# A helical minibinder on the surface of SpsE

The binder covers a broad surface of the spore coat polysaccharide biosynthesis protein SpsE. That surface runs from a helix carrying charged side chains, across a loop bearing a tryptophan, to a patch of isoleucines and aromatic residues. The binder has 86 residues, arranged as three helices and a short tail.

Target sequence: MQPSFEIRGRTLALTGPCFIIGEAGSNHNGSFEQALALIDVAAKAGCDAVKFQVFKAKRLYPKAAGSSDYLGDERSIFDIIAAMELPEDWLPRLRARADQHDLAFIASPFHEEAVALLDPFVDAFKIASYELTHAPLLREVAKRDKPVIMSTGASNLDEVREAVATLEAAGCNRLALMQCTAAYPTPPEAVNVRALVTLRETFGIPSGLSDHSEHPEIAPMAAAALGAALLEKHYTLSKWLPGPDHAFAVEPEGLSRLVARVRAVERVVGTGDKTVHGVEDELRAFARRVLITTKAVGKGERFSRDNVDVLRRGKLEGGLEPKRLEELLAGVATRDLPAETPVHEGDFTSG

Starting binder: MSKEEKKEFIRRVGELATKIVNSLVSLYLDADASGLSLEEKMSFIESLDDAIRDAALEAGFTEEELDEYEDEQDESIDSLSNFWIN

The two are predicted to dock like this:
């Protein structure tokens, strides 16, 4: 597995900046026009990618999977999911819309046949958390010459190791992993953003956060501060829309705030190099400690703590560093020095 | 509200939201032909929640019903999200 790679010319490395994915998922609600608007929202927010889910209800659940009281819907779970399927003939036009914005186009296949369907259109494949153990699907995705992003929700580290090994053995060499808690929404105490670091360190590959917590900014900012290489957030045109994935998703303004906050955090994080920044130069010249006479010192007179001290230079020029104090105290002045004079190299001798 | 009243409320609000979103998205896409920038067009999308709320009030929903529904969404209704695709 490579420690860095590109998706549509954008680098995913072991640490940021974040590759930010707007997860439209199935929030198009079967409307092609809504799907186009979702793409434009991700672009306006400053996302790097838009992502859709491609599934067939009959390849996802049995018809006997159950029914739901959610949002007053009396249909079976199977029938609800069937109504959420992305029509396959949208794909060329959705890709074209993403191209207009220079957005990466990503999709999640949920069955093997969807991989071949998506391959002409995607810049990368996404493996959803509950497909992490779907070895036949993993092998089919790994055969494609495309990057793979895999969420790790509801999975322990050994299960992740097995999935990574399956992908690698089948030919995948460009993989990113995402810490994910597969609860919708995820309560804050369950987000476990730090696990993205565990994934990065364990596998040596780009790792990030797929966030299902309700607040648009907190978990993404924490992930960015920990050096996340990528972020994924569900979004919607409106939380009022019917369907299971609208209520916990962020709305367009929340998505824009998320992106802006992540980029701000990345600026604040910096390189980690412990150096002097140029903005410190003026105060550093003014406030650094140097050896300065506190009384006039005559030529040949010995320095002592009575006639020299370690003072901040202010607007005075030069002066020996404080570590030279003991050396100075062992010497004599080579010329007359007024009081409040920074002591320089030629101003004393050991004699 | 009872469970049955809550289910019917959710269904009615969802149907109304769908109509409003489709109408404003249609206007949004037509604005492309008028030469507006992406930023200028985005106001149609950013007004969706206000437009839905206004339409619901015109349809006879009360402020209290809508506020209660929004509060319950924020509190997370159980189970359904645990069965889904993601």
């Amino acid at each position: 597995m490579q420690p860095s790679f590109e998706i549509r010319g954008r680098t995913l490395a072991l640490t940021g900046p974040c590759f930010i994915i707007g997860e439209a998922g199935s929030n198009h609600n079967g409307s092609f026009e809504q799907a186009l608007a979702l793409i434009d929202v991700a672009a306006k927010a400053g996302c790097d990618a838009v992502k859709f889910q491609v599934f067939k209800a009959k390849r996802l659940y049995p018809k006997a999977a159950g029914s739901s009281d959610y949002l007053g819907d009396e249909r079976s779970i199977f029938d609800i999911i069937a109504a959420m399927e992305l029509p396959e003939d949208w794909l060329p036009r959705l890709r074209a819309r993403a191209d207009q914005h220079d957005l990466a186009f990503i999709a999640s296949p949920f069955h093997e046949e969807a991989v071949a369907l998506l391959d002409p259109f995607v810049d990368a494949f996404k493996i959803a958390s509950y497909e992490l153990t779907h070895a036949p699907l993993l092998r089919e995705v790994a055969k494609r010459d495309k990057p793979v992003i895999m969420s790790t929700g509801a999975s322990n580290l050994d299960e992740v190791r097995e999935a990574v090994a399956t992908l690698e053995a089948a030919g995948c060499n460009r993989l990113a992993l995402m810490q994910c808690t597969a609860a919708y929404p995820t309560p804050p105490e369950a987000v476990n953003v730090r696990a993205l670091v565990t994934l990065r360190e364990t596998f040596g590959i780009p790792s990030g956060l797929s966030d299902h917590s309700e607040h648009p900014e907190i978990a993404p900012m924490a992930a960015a501060a920990l050096g996340a290489a990528l972020l994924e957030k569900h979004y919607t045109l409106s939380k009022w829309l019917p369907g299971p994935d609208h209520a916990f998703a962020v709305e367009p303004e929340g998505l824009s705030r998320l992106v802006a906050r992540v980029r701000a955090v990345e600026r604040v994080v910096g390189t980690g190099d412990k150096t002097v920044h140029g903005v410190e130069d003026e105060l550093r010249a003014f406030a650094r400690r140097v050896l300065i006479t506190t009384k006039a010192v005559g030529k040949g007179e010995r320095f002592s703590r009575d006639n020299v001290d370690v003072l901040r230079r202010g607007k005075l020029e030069g002066g020996l560093e404080p570590k030279r104090l003991e050396e100075l105290l062992a010497g004599v002045a080579t010329r007359d020095l007024p009081a409040e004079t920074p002591v320089h190299e030629g101003d004393f001798t050991s004699g | 509200m009872s469970k049955e009243e809550k289910k019917e409320f959710i269904r009615r609000v969802g149907e109304l939201a769908t109509k409003i979103v489709n109408s404003l998205v249609s206007l949004y896409l037509d604005a492309d032909a008028s030469g507006l920038s992406l930023e200028e067009k985005m106001s149609f999308i950013e007004s969706l929640d206000d437009a839905i709320r206004d339409a619901a009030l015109e349809a006879g929903f009360t402020e209290e019903e809508l506020d209660e529904y929004e509060d319950e969404q924020d509190e997370s209704i159980d189970s359904l999200s645990n069965f889904w695709i993601n």

All structures here are computed, and each change in binding reflects how a structure prediction model rates the interface, with nothing measured. Each candidate is made from, and compared with, the best design so far, called the parent sequence.

## The interface margins and the tail

Problem: The binder's Ser26, in helix 1, has no steady contact with the target. What does Ser26→Thr do?

Solution: Predicted binding is unchanged. Threonine makes no steady contact either, so its extra methyl group probably has nothing to pack against. The parent sequence stays.

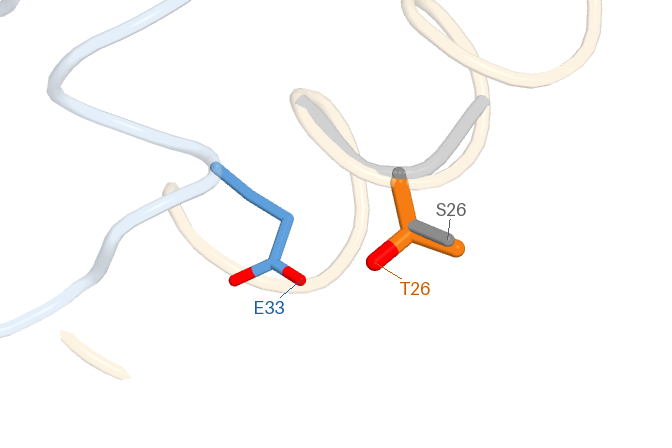
Ser26→Thr with target Glu33, showing the old side chain in gray, the new one in orange and target residues in blue. Each close-up shows one of several predicted models, with close polar atoms joined by dashes; a bond that most other predictions lack is treated as absent in the text.

Problem: Ser76, in binder helix 3, just grazes target Tyr184 and Pro185. How does Ser76→Gly fare?

Solution: The candidate ranks about the same and is set aside. Glycine gives up that faint contact, which apparently contributes little.

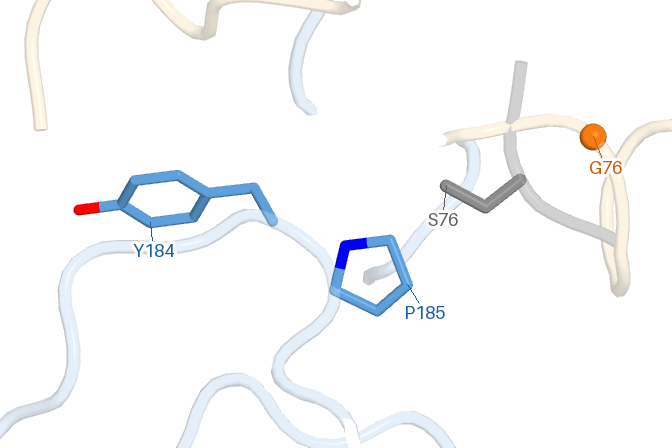
Ser76→Gly with target Tyr184 and Pro185.

Problem: Binder Asp32, in helix 1, forms a salt bridge with target Arg97. In the tail, Trp84 packs against target Ile77, Ile80, Ile81 and Pro244 and makes a backbone hydrogen bond to target Tyr61. What follows from Asp32→Glu + Trp84→Phe?

Solution: Predicted affinity increases, and this candidate becomes the parent sequence. Glu32 keeps the salt bridge, although it lies near the like charge of target Asp40. Phe84 keeps the hydrogen bond and the isoleucine contacts, trading target Pro244 for Ser68. A smaller ring may sit more comfortably on this nonpolar patch, or the longer acid may reach the arginine more easily. Neither mutation is tested alone, so the credit cannot be divided.

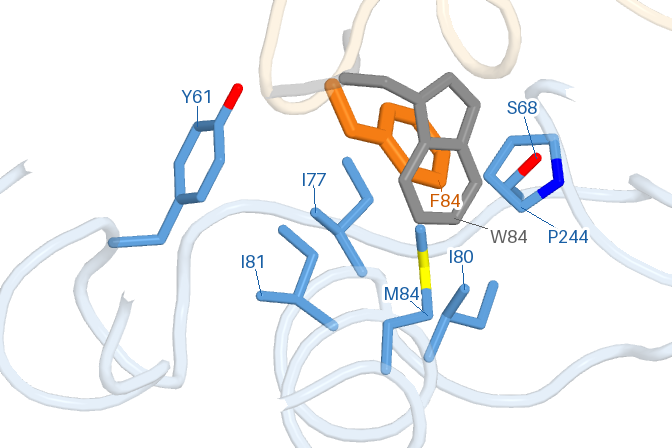
Trp84→Phe with target Tyr61, Ser68, Ile77, Ile80, Ile81, Met84 and Pro244.

## Along helices 1 and 2

Problem: Ala17, in binder helix 1, rests on target Trp240 and Leu241. What is the effect of Ala17→Val?

Solution: The modelled interaction holds level, so alanine stays. Valine touches the same residues. Elsewhere, binder Tyr69 and Gln73 gain hydrogen bonds to that loop's backbone, while Val13 loses target Trp240 and Lys7 loses target Asp69. These gains and losses may cancel.

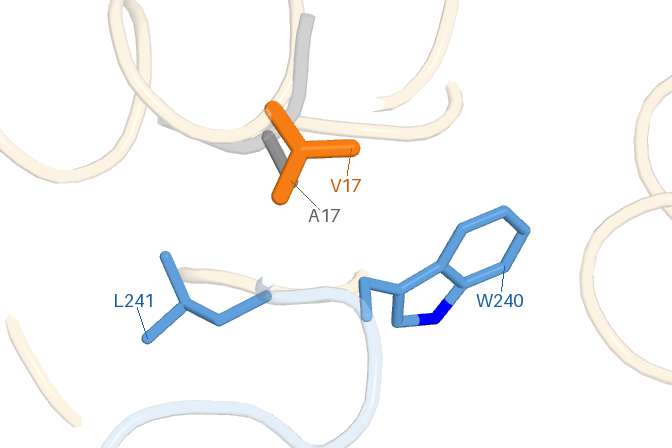
Ala17→Val with target Trp240 and Leu241.

Problem: Binder Lys7, early in helix 1, packs against target Asp69 and Gly72 and forms a salt bridge with the aspartate. How does Lys7→Met compare?

Solution: Predicted affinity hardly moves, and lysine is retained. Methionine touches only Gly72. The lost salt bridge seems to be worth little, as is common for charge pairs that water can reach.

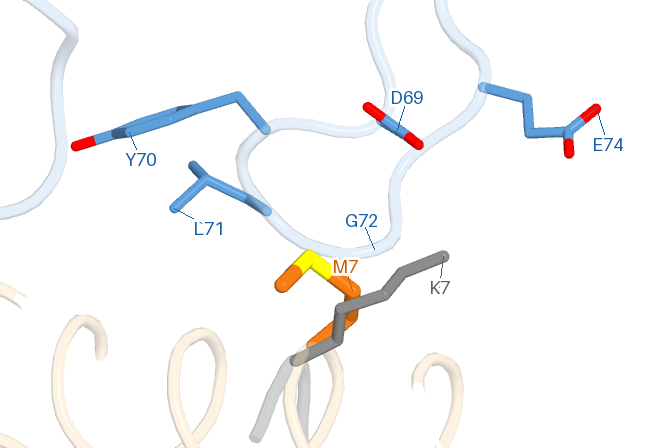
Lys7→Met with target Asp69, Leu71 and Gly72.

Problem: Binder Asn22, in helix 1, hydrogen-bonds to target Gln34, while binder Ile77, in helix 3, has no steady partner. What comes of Asn22→Ser + Ile77→Met?

Solution: The pair leaves predicted binding unchanged and is not kept. Ser22 only brushes Gln34, and Met77 reaches target Ala247 and Phe248. Either both changes matter little, or the new packing offsets the lost hydrogen bond.

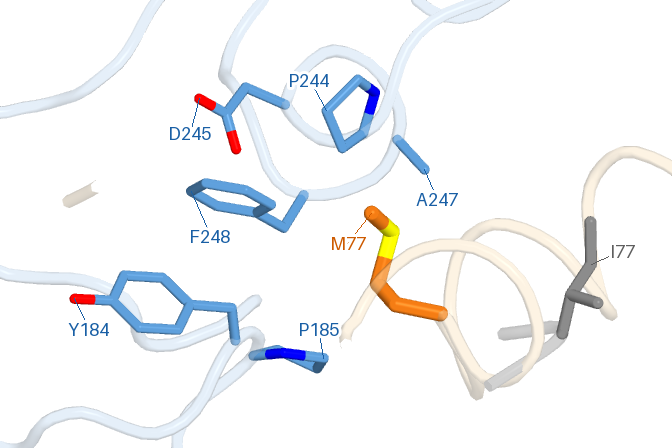
Ile77→Met with target Ala247 and Phe248, the old binder overlaid on the new pose.

Problem: Leu48, in binder helix 2, lies against target Leu237. What happens with Leu48→Trp?

Solution: The candidate ranks far worse and is dropped. Tryptophan still touches Leu237, but binder Ala17 loses target Leu241, Val25 loses target Ala37, and Lys41 loses its salt bridge to target Asp40. The bulky ring probably disturbs the seating of both helices.

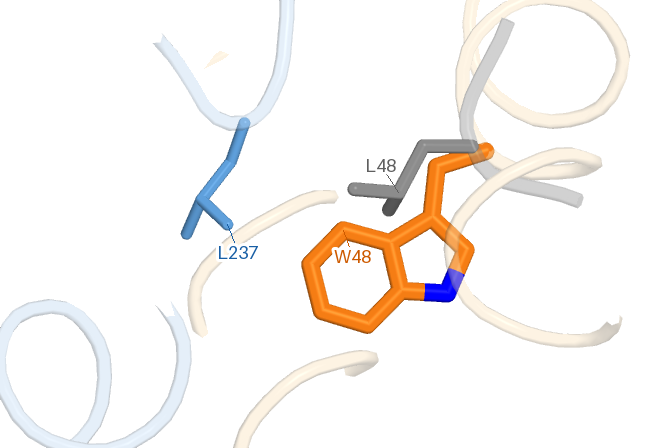
Leu48→Trp with target Leu237.

Problem: Binder Leu29, in helix 1, packs on target Glu33, and Met42, in helix 2, on target Asp40, Val41 and Lys44. How does the exchange Leu29→Met + Met42→Leu rank?

Solution: Predicted binding is sharply reduced, so the parent sequence stands. Met29 adds target Leu36 and Ala37, but Leu42 keeps only Lys44. Binder Val25 again loses Ala37, and Lys41 its bridge to Asp40. Methionine may crowd Val25, or branched leucine may fit less well than the flexible chain it replaces. Even exchanges between similar side chains can be costly.

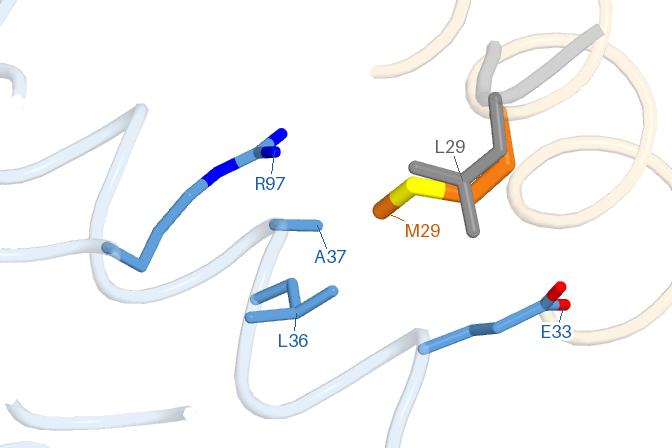
Leu29→Met with target Glu33, Leu36, Ala37 and Arg97.

Problem: In binder helix 1, Gly14 skims target Trp240 and Pro242, and Val21 packs against target Gln34 and Leu241. What do Gly14→Val + Val21→Leu bring?

Solution: The modelled interaction gets much weaker, and both mutations are discarded. The binder cannot be placed with confidence, so there are no new contacts to read. Both side chains grow on the side facing the target, making crowding plausible, though either could be responsible.

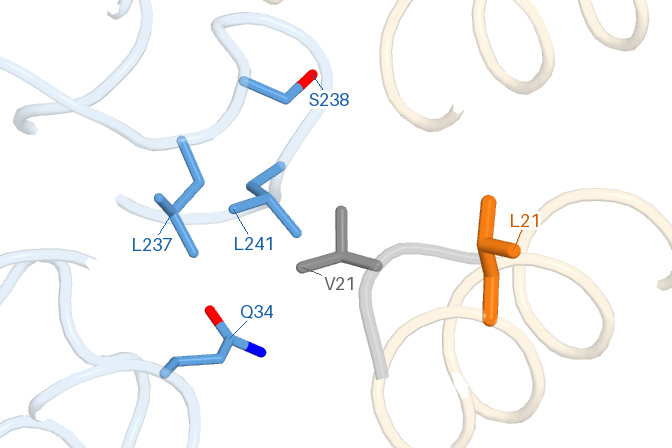
Val21→Leu with target Gln34, Leu237 and Leu241, the variant overlaid on the parent's pose.

## The start of helix 1 and the face of helix 3

Problem: Binder Lys7 still touches target Gly72 and pairs with target Asp69. What does the charge reversal Lys7→Glu do?

Solution: Predicted binding is again unchanged, and lysine stays. Glutamate touches only Gly72, while binder Ile10 and Phe84 shed some packing and Ile85 gains target Gln53. With positive, neutral and negative side chains ranking alike, charge appears unimportant here.

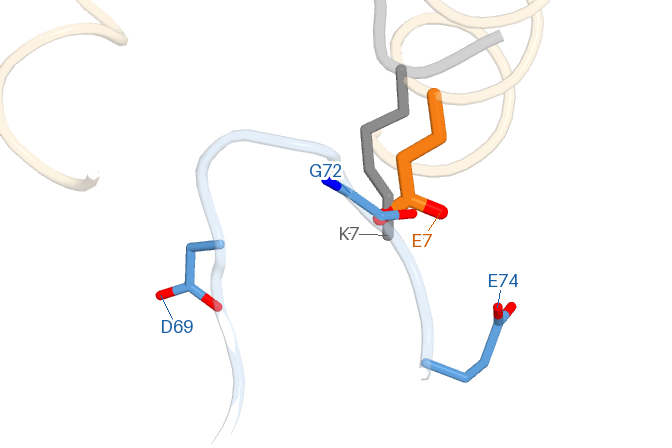
Lys7→Glu with target Asp69, Gly72 and Glu74.

Problem: Binder Ile77 lacks a steady contact in the parent sequence. How does Ile77→Arg fare?

Solution: It ranks level with the parent and is passed over. Arginine reaches target Pro185 but finds no salt bridge, and binder Gln73 loses its hydrogen bond to the backbone of target Lys239. The extra reach seems to buy nothing overall.

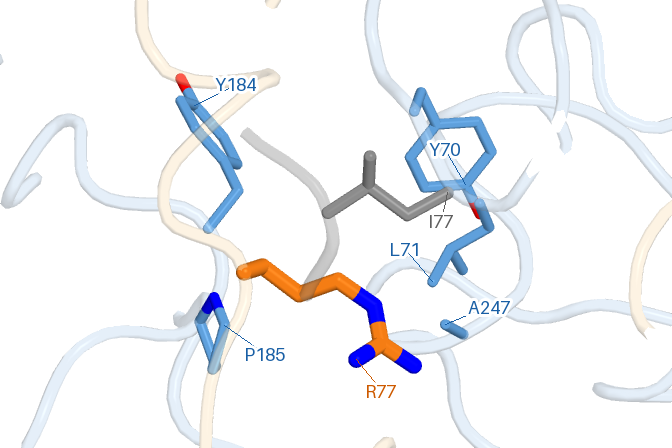
Ile77→Arg with target Tyr184, Pro185 and Ala247.

Problem: What happens when the same binder side chain, with no steady partner, is removed by Ile77→Gly?

Solution: Predicted affinity is about the same, and isoleucine remains. Glycine makes no steady contact. Since methionine and arginine also appear in candidates that rank alike, this position probably contributes little to the interface.

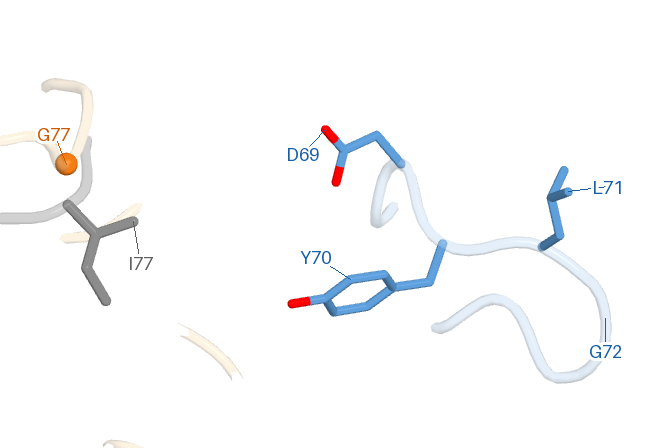
Ile77→Gly with target Asp69, Tyr70, Leu71 and Gly72.

Problem: Glu70, in binder helix 3, lies against target Trp240. What is the result of Glu70→Phe?

Solution: This mutation is predicted to boost binding, and it joins the parent sequence. Phenylalanine packs on both Trp240 and target Lys239. Binder Tyr69 gains a hydrogen bond to the Trp240 backbone, Gln73 switches its backbone partner from target Lys239 to Leu241, and Ser76 bonds to the backbone of target Leu71. An aromatic ring likely suits the indole and the lysine's hydrocarbon stem better than a carboxylate, which prefers water.

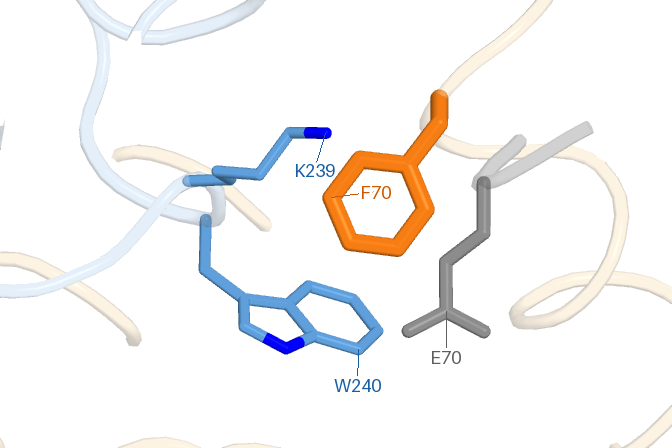
Glu70→Phe with target Lys239 and Trp240.

## Polar side chains across the helices

Problem: Asp49, in binder helix 2, hydrogen-bonds to target Ser238, packs on Trp240 and sits near the like charge of target Glu251. What does Asp49→Lys do?

Solution: Predicted affinity decreases, so aspartate stays. Lysine loses Ser238 and Trp240 and makes only a glancing contact with Glu251. The short side chain's hydrogen bond and fit apparently outweigh any repulsion it suffers.

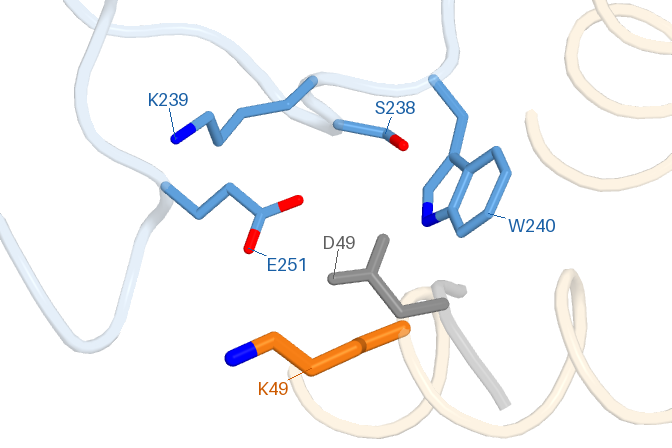
Asp49→Lys with target Ser238, Lys239, Trp240 and Glu251.

Problem: Binder Lys7 meets target Asp69 and Gly72, and binder Asn22 hydrogen-bonds to target Gln34. How do Lys7→Thr + Asn22→Leu compare?

Solution: The candidate ranks far worse and is abandoned, with no reliable binding arrangement emerging. Position 7 tolerates other substitutions, so suspicion falls on Leu22, which cannot hydrogen-bond through its side chain. Yet Ser22 also loses that bond without a net penalty, so leucine's nonpolar bulk may be the trouble. The two mutations are not separated, and this remains an inference.

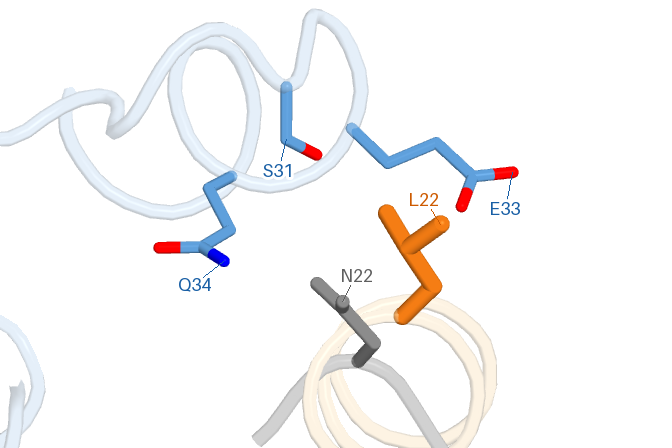
Asn22→Leu with target Ser31, Glu33 and Gln34, the variant overlaid on the parent's pose.

Problem: Lys41, in binder helix 2, forms a salt bridge with target Asp40 and lies near the like charge of target Arg97. What follows from Lys41→Leu?

Solution: The modelled interaction gets weaker, and lysine is kept. Leucine only grazes target Ala37, and the binder shifts on the target. Binder Glu32 loses its bridge to Arg97, and Tyr28 its packing on Ala37. Lys41 probably helps hold a network of alternating charges in register.

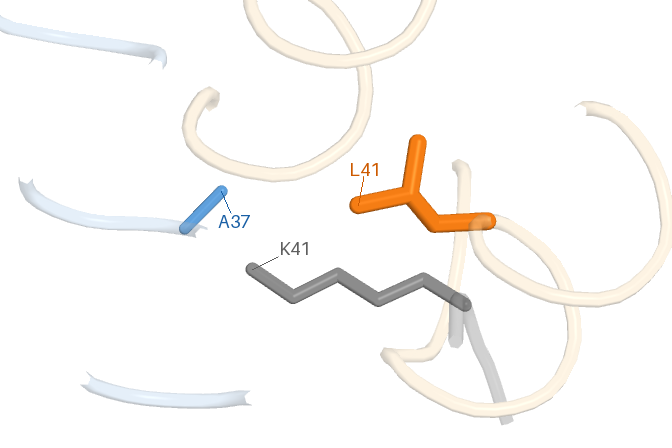
Lys41→Leu with target Ala37, the old binder overlaid on the new pose.

Problem: Binder Lys7 contacts target Asp69 and Gly72, while binder Tyr69, in helix 3, packs on target Trp240 and hydrogen-bonds to its backbone. What is the effect of Lys7→Ala + Tyr69→Val?

Solution: Together they are predicted to diminish binding, and neither is carried forward. Ala7 has no steady contact. Val69 still touches Trp240 but lacks the hydrogen bond, while binder Asp49 loses Ser238 and Trp240, and Leu66 also loses Trp240. Removing the tyrosine is the likelier cause, since the losses cluster around it, although Ala7 cannot be cleared.

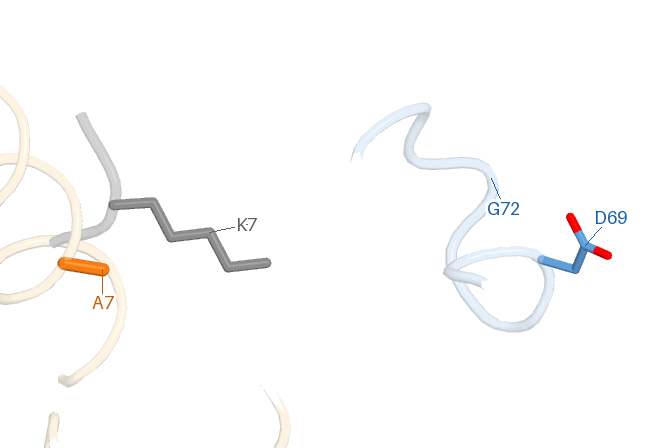
Lys7→Ala with target Asp69 and Gly72.

## The whole interface

The best design carries Asp32→Glu + Glu70→Phe + Trp84→Phe. It ranks far better than the starting binder, and its interface is predicted with confidence.

Final binder: MSKEEKKEFIRRVGELATKIVNSLVSLYLDAEASGLSLEEKMSFIESLDDAIRDAALEAGFTEEELDEYFDEQDESIDSLSNFFIN

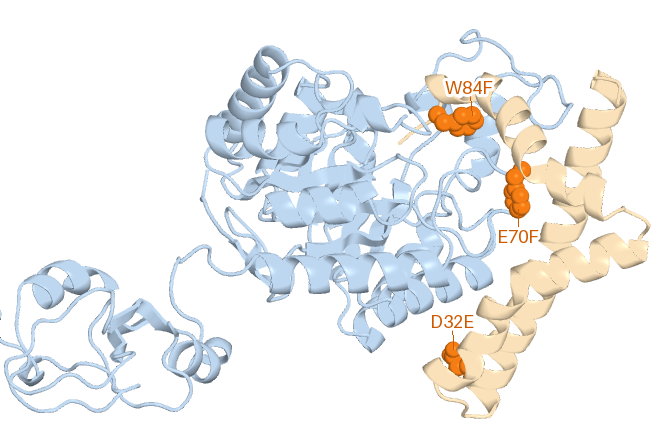
The final complex, with the target in pale blue, the binder in pale orange and the side chains that differ from the start as orange spheres.

The predictions favor a close-fitting, largely nonpolar collar around target Trp240. Binder Val13, Ala17, Ile52 and Leu66 pack there, together with aromatic rings at 69 and 70 and an aspartate at 49 that hydrogen-bonds to target Ser238. At the target's charged helix, they favor a positive side chain at binder position 41 facing Asp40, and the best design keeps an acid at 32 facing Arg97. In the tail, binder Phe84 and Ile85 cover the nonpolar patch around target Ile81, while Asn86 hydrogen-bonds to target Gln53 and Asp245. Positions 85 and 86 are never varied, so their importance is untested.

The predictions argue against a bulky ring at binder position 48, a lysine at 49 and a leucine at 41. On the weaker evidence of paired mutations, they also favor keeping 14 and 21 small, 22 small and polar, and Leu29, Met42 and Tyr69 as they are. Binder positions 7, 26, 76 and 77 look permissive, but none of the substitutions tried there improves predicted binding.